# Designing a minibinder for a cupin domain-containing protein

The target is a cupin domain-containing protein from the Terrabacteria group.

Target sequence: MGHQVGQQQRLIETPTVRVTRWTLPSGHGTGRHRHEHDYVVVPMTGGTLNVIDASGESTTMQQVAGEPYAGSAGVEHDVVGADSSNVVFIEVELLMR

Starting binder sequence: MKFSESKLEIAAKYFKKFYKYFKKEGGKRKNVKSSLVKAIKEFNKKHSDLSPEEKEEILTLFMALLAAYIAVEFGISFEEALKKYEKAAKKLR

Predicted structure:
């Protein structure tokens, strides 16, 4: 199932960290992807997202502005905006070697 | 046992504390430093049992989250945000 892809902006990439801003209008997603690294999400706006996991199961997630949460390497999902306003968050990936 | 997930969760927790202090004080650029200092002081007090290496790793993660937030919130680069606040954070380590 395809969605329009939201806006992705790479803010920095060093040997140790990669920082990406996502802007997801309603119905726009990150696209299905698998995380190769542990990461933290920093919600900027907060808002509702639909998360479609590797099996195709969809769940609703609420982001709260200023309340980060961690994700693990190996997670595969597609994250889709499901709010009346654009959902903006930052993804901080730990590239450590 | 995987400590990296726990360290990320701790960094996220103290970012949340920073954010709450920051918004309570006015949420302006001038309020970033004082709120950052409060969060790090609380971290040092609460987690005095962690090794210096573990503390440094967590505070490095915390500063990455902070710099990312500030870059987006105030429209400056991640490098500028990190450079601006790293001195205050370094004094508390």
């Amino acid at each position: 199932m395809g969605h329009q892809v939201g806006q992705q902006q790479r803010l920095i990439e060093t040997p140790t960290v990669r920082v990406t801003r996502w802007t997801l209008p309603s119905g726009h997603g990150t696209g299905r992807h698998r995380h190769e690294h542990d990461y933290v999400v920093v919600p900027m706006t907060g808002g509702t997202l639909n998360v479609i996991d590797a099996s195709g199961e969809s769940t609703t997630m609420q982001q709260v502005a200023g309340e980060p949460y961690a994700g693990s390497a190996g997670v595969e999902h597609d994250v889709v905006g499901a709010d009346s306003s654009n959902v903006v968050f930052i993804e901080v990936e730990l590239l450590m070697r | 046992m995987k400590f990296s997930e726990s360290k990320l969760e701790i960094a996220a927790k103290y970012f949340k504390k920073f954010y709450k202090y920051f918004k309570k004080e006015g949420g302006k650029r001038k309020n970033v430093k004082s709120s950052l200092v409060k969060a790090i002081k609380e971290f040092n007090k609460k987690h005095s049992d962690l090794s210096p290496e573990e503390k440094e790793e967590i505070l490095t993660l915390f500063m990455a989250l902070l710099a990312a937030y500030i870059a987006v919130e105030f429209g400056i680069s991640f490098e500028e945000a990190l450079k601006k606040y790293e001195k205050a954070a370094k004094k508390l380590r």

Every structure and binding outcome here comes from prediction, and none has been measured.

## Helix 3 and its neighbours

Step 1 makes the change Y69K in binder helix 3, where the tyrosine rests against target M44. The Y69K variant, modelled in complex with the target, is seemingly a much weaker binder than the starting design, which remains the baseline. No reliable binding arrangement emerges. A charged, flexible lysine is probably a poor substitute for an aromatic ring beside methionine.

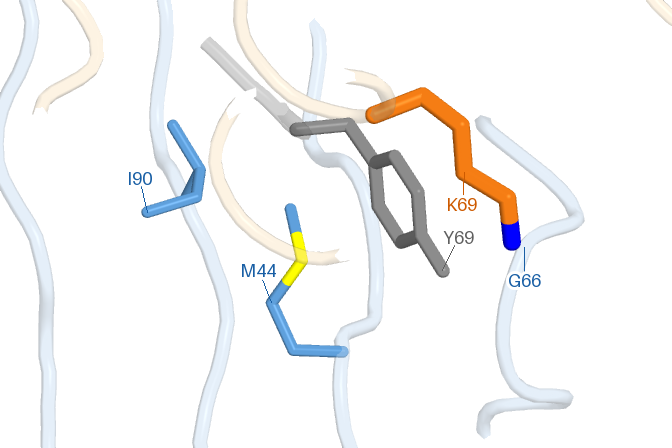
Y69K near target M44, G66 and I90, with the old side chain gray, the new one orange and target residues blue. Dashes in these pictures mark polar contacts in a single prediction; a bond that most other predictions lack is treated as absent in the text.

Step 2 tries K16A in helix 1, where the lysine lies against target E67 and forms a salt bridge with it. With K16A in place, predicted binding is far weaker than for the baseline. Alanine only grazes target G66, E67 and P68, suggesting that this loop favors a partner with more reach, a positive charge, or both.

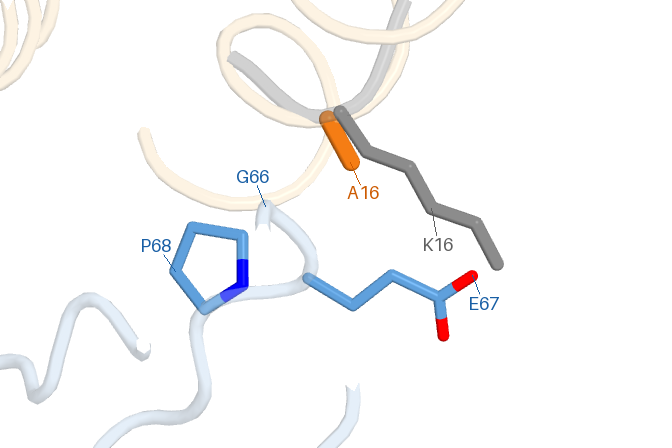
K16A beside target G66, E67 and P68.

Step 3 introduces A68Y at a helix 3 alanine that touches target I90. Carrying A68Y, the modelled complex appears far less stable than the baseline. The binder cannot be placed with confidence, perhaps because the ring is too bulky for a space that suits a methyl group.

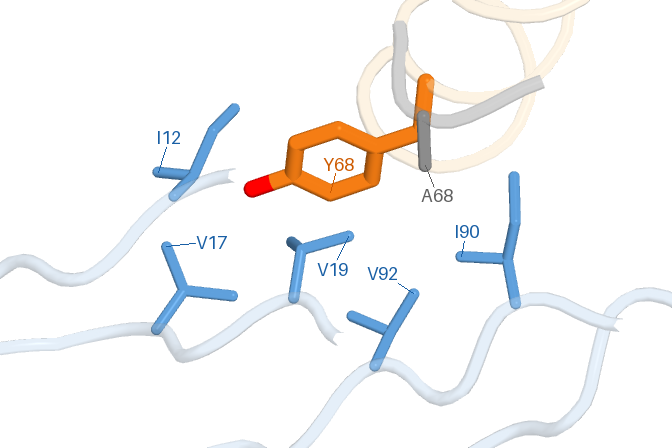
A68Y with target I12, V17, V19, I90 and V92.

Step 4 combines A64E, L65A and F78W. Binder A64 has no lasting contact, L65 sits against target V40, V42 and V92, and F78 meets target I12 and V19. The modelled variant is seemingly a much weaker binder, and its position on the target is uncertain. Added charge, lost leucine packing or a larger ring could each be responsible.

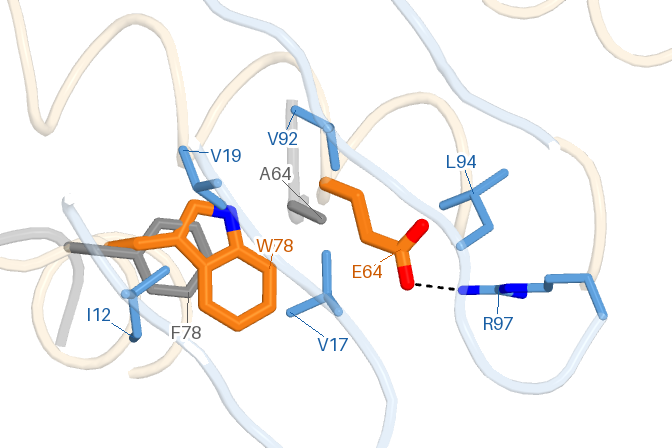
F78W and A64E with target I12, V17, V19, V92 and L94.

Step 5 changes the same contact-free binder alanine on its own, as A64S. With A64S in place, predicted binding is stronger, and this variant becomes the baseline. The serine makes no lasting contact either, so the contacts do not explain the gain.

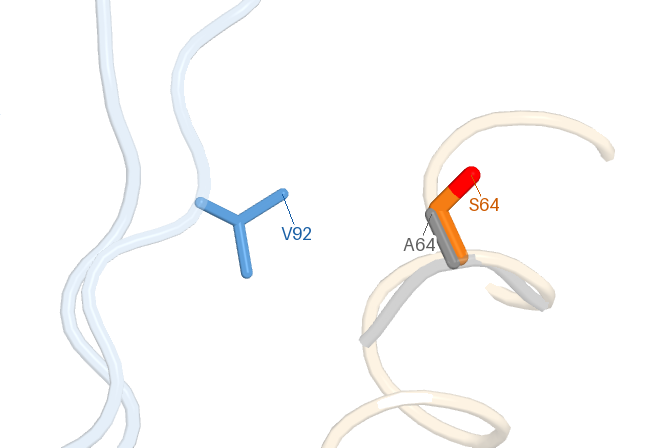
A64S near target V92.

Step 6 combines K16I, V72M and E79I. Binder K16 touches target E67, V72 nestles among target R21, M44 and I90, and E79 lies against target I12. Carrying these changes, the modelled complex appears far less stable, and no dependable arrangement is found. Losing the lysine is a plausible cause, given step 2, but the other changes may contribute.

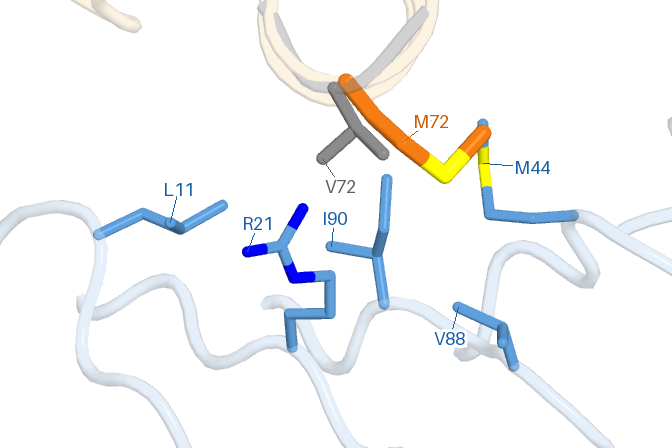
V72M superposed near target L11, R21, M44, V88 and I90.

## Helix 1 and the N-terminal loop

Step 7 makes A12I, at a binder alanine that touches target P68. The A12I variant, modelled with the target, is seemingly a stronger binder and becomes the baseline. Isoleucine keeps the proline contact and reaches target V40 and Y69, probably filling hydrophobic space that alanine leaves open.

The surroundings adjust too. Binder K16 gains target P68 and binder Y69 gains target V42, while binder L8 loses target A70. K16 also loses its salt bridge while staying against target E67, so the design can improve without that particular bond.

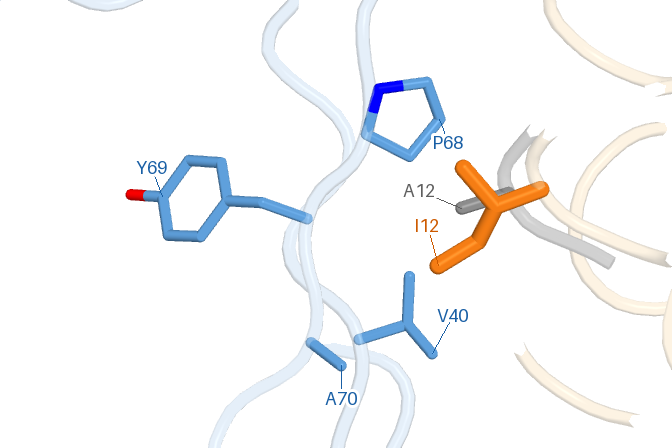
A12I with target V40, P68, Y69 and A70.

Step 8 tries E5M in the binder's N-terminal loop. This glutamate hydrogen-bonds to target S72 in the starting design but has no lasting contact in the baseline. With E5M in place, predicted binding is about the same, and the change is not kept. Methionine merely brushes target A70, which binder I12 now also touches. The position seems too peripheral to matter much.

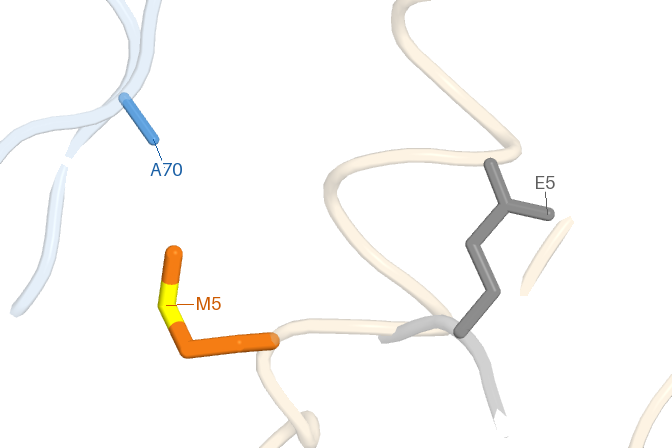
E5M near target A70 in superposed models.

Step 9 reverses a charge with K16E, where the binder lysine lies along target E67 and P68. Carrying K16E, the modelled complex appears far less stable than the baseline. No trustworthy placement results. Repulsion from target E67 is a likely reason, and the lysine's positive charge may help even without a steady salt bridge.

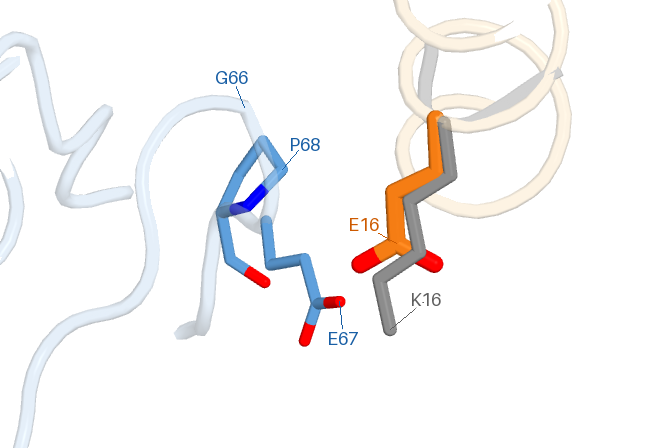
K16E superposed beside target G66, E67 and P68.

## Helices 3 and 4 against the target's strands

Step 10 makes V72W, at the binder valine among target R21, M44 and I90. The modelled V72W variant is seemingly a much weaker binder. Tryptophan keeps target M44 and reaches V88 but gives up R21 and I90, and binder Y69 loses target V42. Binder L8 and I12 gain target A70, and binder L61 gains target V40, yet these do not compensate. The large ring probably cannot settle where the compact valine fits.

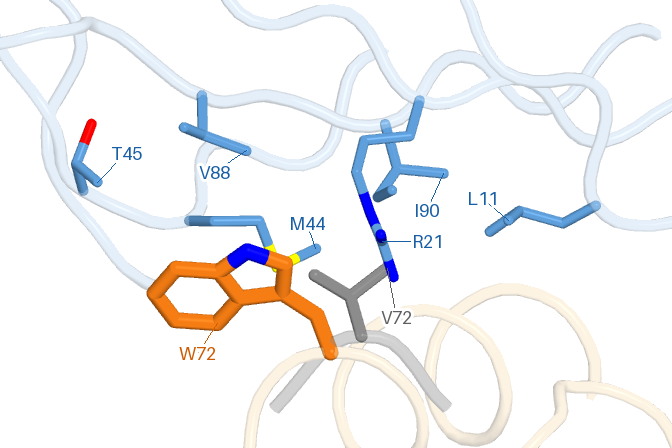
V72W with target R21, M44, V88 and I90.

Step 11 returns to A68Y, now on a baseline containing A64S and A12I; the alanine still touches target I90. With A68Y in place, predicted binding is weaker than for the baseline. Tyrosine meets target I12, V19 and V92 instead, while binder L8, L65 and Y69 lose target L94, V92 and V42, respectively. The ring seems to make its own contacts at the expense of the wider fit, in keeping with the crowding inferred in step 3.

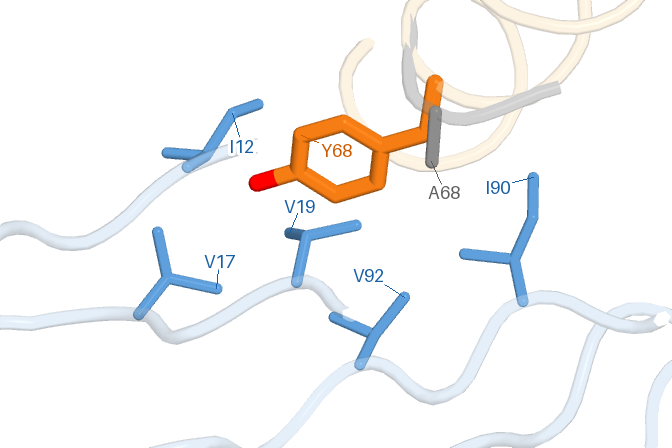
A68Y among target I12, V17, V19, I90 and V92.

Step 12 tries E73L, at a helix 3 glutamate that just skims target M44. Carrying E73L, the modelled complex appears as stable as the baseline, which is retained. Leucine makes the same faint contact. A hydrophobic side chain presumably offers little where it cannot be buried against the target.

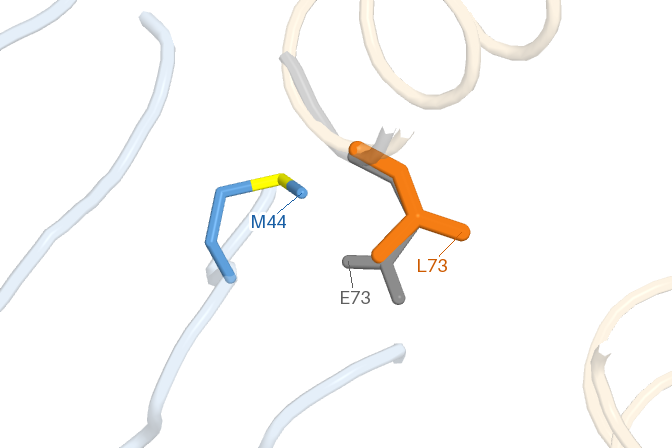
E73L near target M44.

Step 13 makes F78L in helix 4, where the phenylalanine covers target I12 and V19. The F78L variant, modelled with the target, is seemingly a weaker binder. Leucine touches the same residues, so the identity of the partners does not explain the loss. The broader aromatic ring may simply cover them better.

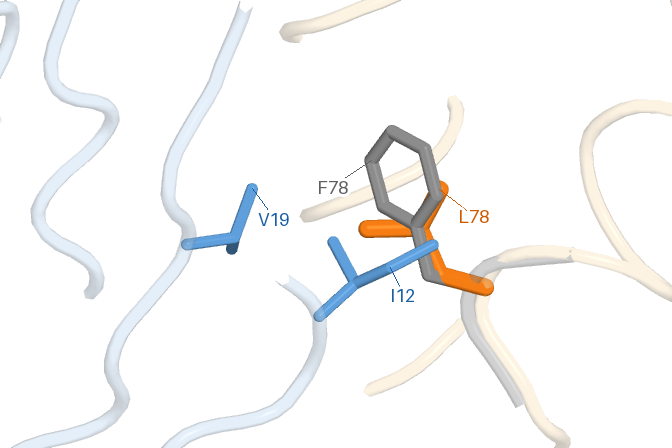
F78L against target I12 and V19.

Step 14 places A68P at the binder alanine facing target I90. With A68P in place, predicted binding is about the same, and alanine stays. Proline keeps target I90 and adds V19; binder L65 picks up target V42, while binder F78 loses target V19. Although proline often disturbs helices, its compact, nonpolar ring seems to fit here better than tyrosine does.

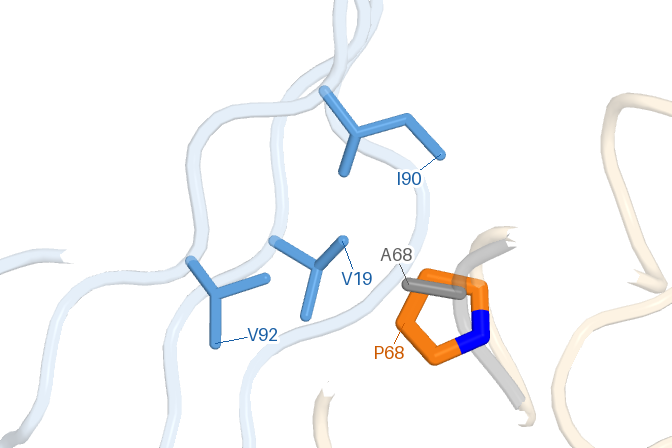
A68P with target V19, I90 and V92.

## The hydrophobic centre

Step 15 combines F15G, A68D and E79W. Binder F15 lies on target V42, G66 and P68, binder A68 on target I90, and binder E79 on target I12. Carrying these changes, the modelled complex appears far less stable. The binder takes up a different position, and none of the new residues holds a contact. Removing an aromatic ring and putting charge against a hydrophobic strand are both plausible causes, but their effects cannot be separated from that of E79W.

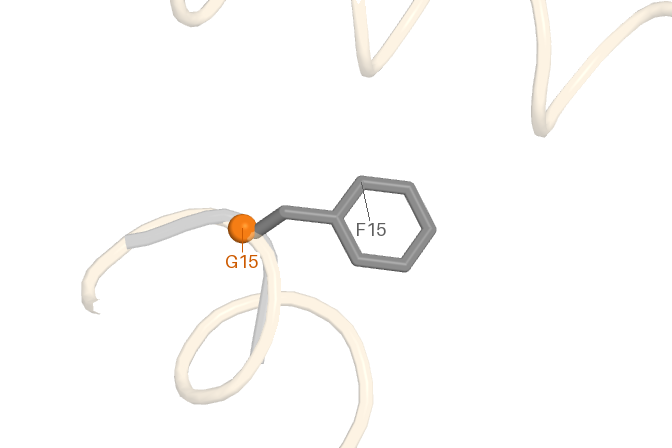
F15G in superposed models, with no target residues drawn.

Step 16 combines F15Q, K16L and L65M. In the baseline, binder F15 touches target V42, G66 and P68, K16 touches target E67 and P68, and L65 touches target V40 and V92. The modelled variant is seemingly a weaker binder. Glutamine retains only target P68, and the new leucine only target E67. Methionine keeps target V40 and trades V92 for V42 and P68, while binder I12 gains target A70. A looser hold on the target loop may explain the decline, though no single change can be blamed.

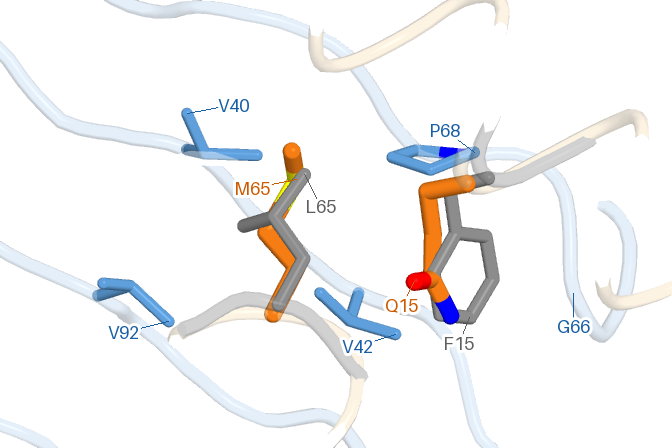
L65M and F15Q with target V40, V42, G66, P68 and V92.

## The rim of the interface

Step 17 combines M1Q, F3Y and L8I. Binder M1 and F3 have no lasting contacts, whereas L8 touches target V40 and L94. With these changes in place, predicted binding is stronger, and all three enter the baseline. The new loop residues also stay clear of the target, and binder I8 keeps only target L94. However, binder I12 gains target A70 and binder L65 gains target V42. The helices may sit a little more snugly, but the credit belongs to the set.

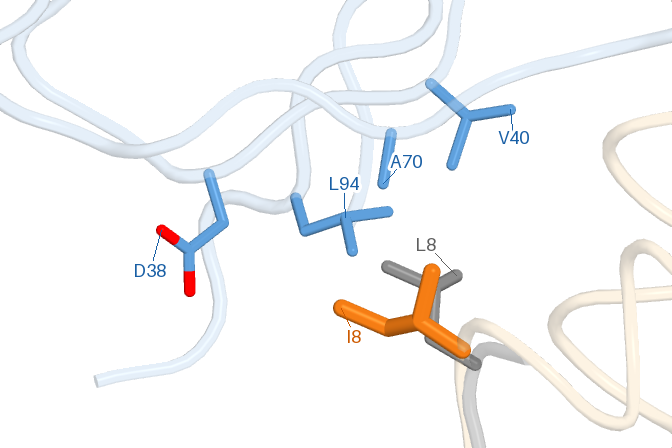
L8I with target D38, V40, A70 and L94.

Step 18 tries K2P, at a binder loop lysine with no lasting contact. Carrying K2P, the modelled complex appears as stable as the baseline, so lysine is kept. Proline lies against target L94 and L95. These contacts join the ends of the two chains and may be too mobile to add much.

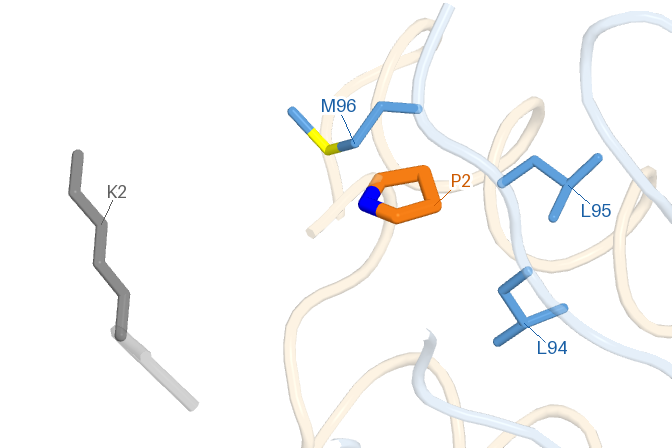
K2P near target L94, L95 and M96 in superposed models.

Step 19 makes S64F, where the binder serine lightly brushes target V17. The S64F variant, modelled with the target, is seemingly no different as a binder, and serine stays. Phenylalanine settles against target V17, and binder K2 reaches target M96. The position apparently has room for a ring, but the extra contact brings no evident benefit.

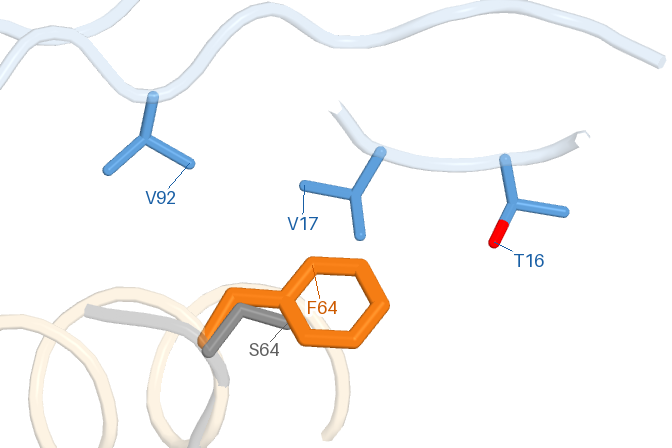
S64F with target T16, V17 and V92.

## What the target wants from a binder

The best design is the one from step 17. It carries M1Q, F3Y, L8I, A12I and A64S, has a confidently modelled interface, and is predicted to bind far better than the starting design.

Final binder sequence: QKYSESKIEIAIKYFKKFYKYFKKEGGKRKNVKSSLVKAIKEFNKKHSDLSPEEKEEILTLFMSLLAAYIAVEFGISFEEALKKYEKAAKKLR

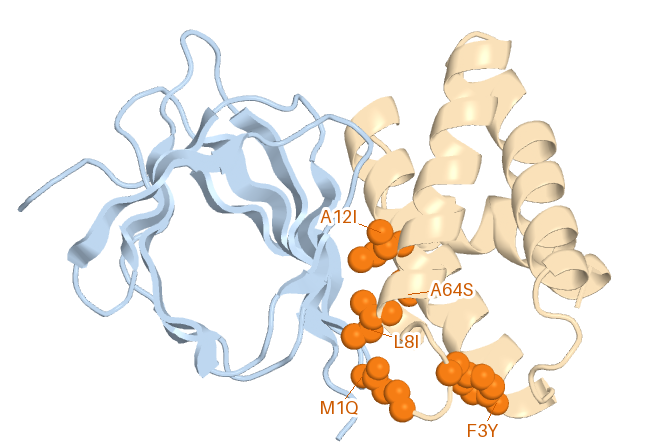
The final complex, with the target pale blue, the binder pale orange and side chains that differ from the start shown as orange spheres.

The predictions favor closely fitted hydrophobic side chains over the target's strands. On binder helix 1, position 12 does better with isoleucine than alanine, reaching target V40, P68, Y69 and A70. Position 16 favors lysine beside target E67. Binder F15 and Y19 cover the adjoining loop and binder I8 meets target L94, although none of these is tested alone.

On helix 3, the predictions favor a small nonpolar residue at 68 against target I90, tyrosine at 69 against target V42 and M44, and a compact valine at 72. Binder L65 spans target V40, V42 and V92, and L61 meets target L94, though their individual worth is not established. On helix 4, phenylalanine is preferred to leucine at 78, over target I12 and V19. Serine is favored over alanine at binder position 64 for reasons the contacts do not reveal.

The changes to avoid, by these predictions, are large rings at binder positions 68 and 72, lysine at 69, and a short or acidic residue at 16. Nonpolar replacements at the rim, at binder positions 2, 5, 64 and 73, bring no predicted gain. Extra contact appears most useful when it fills space within the interface and leaves the neighbouring packing largely intact.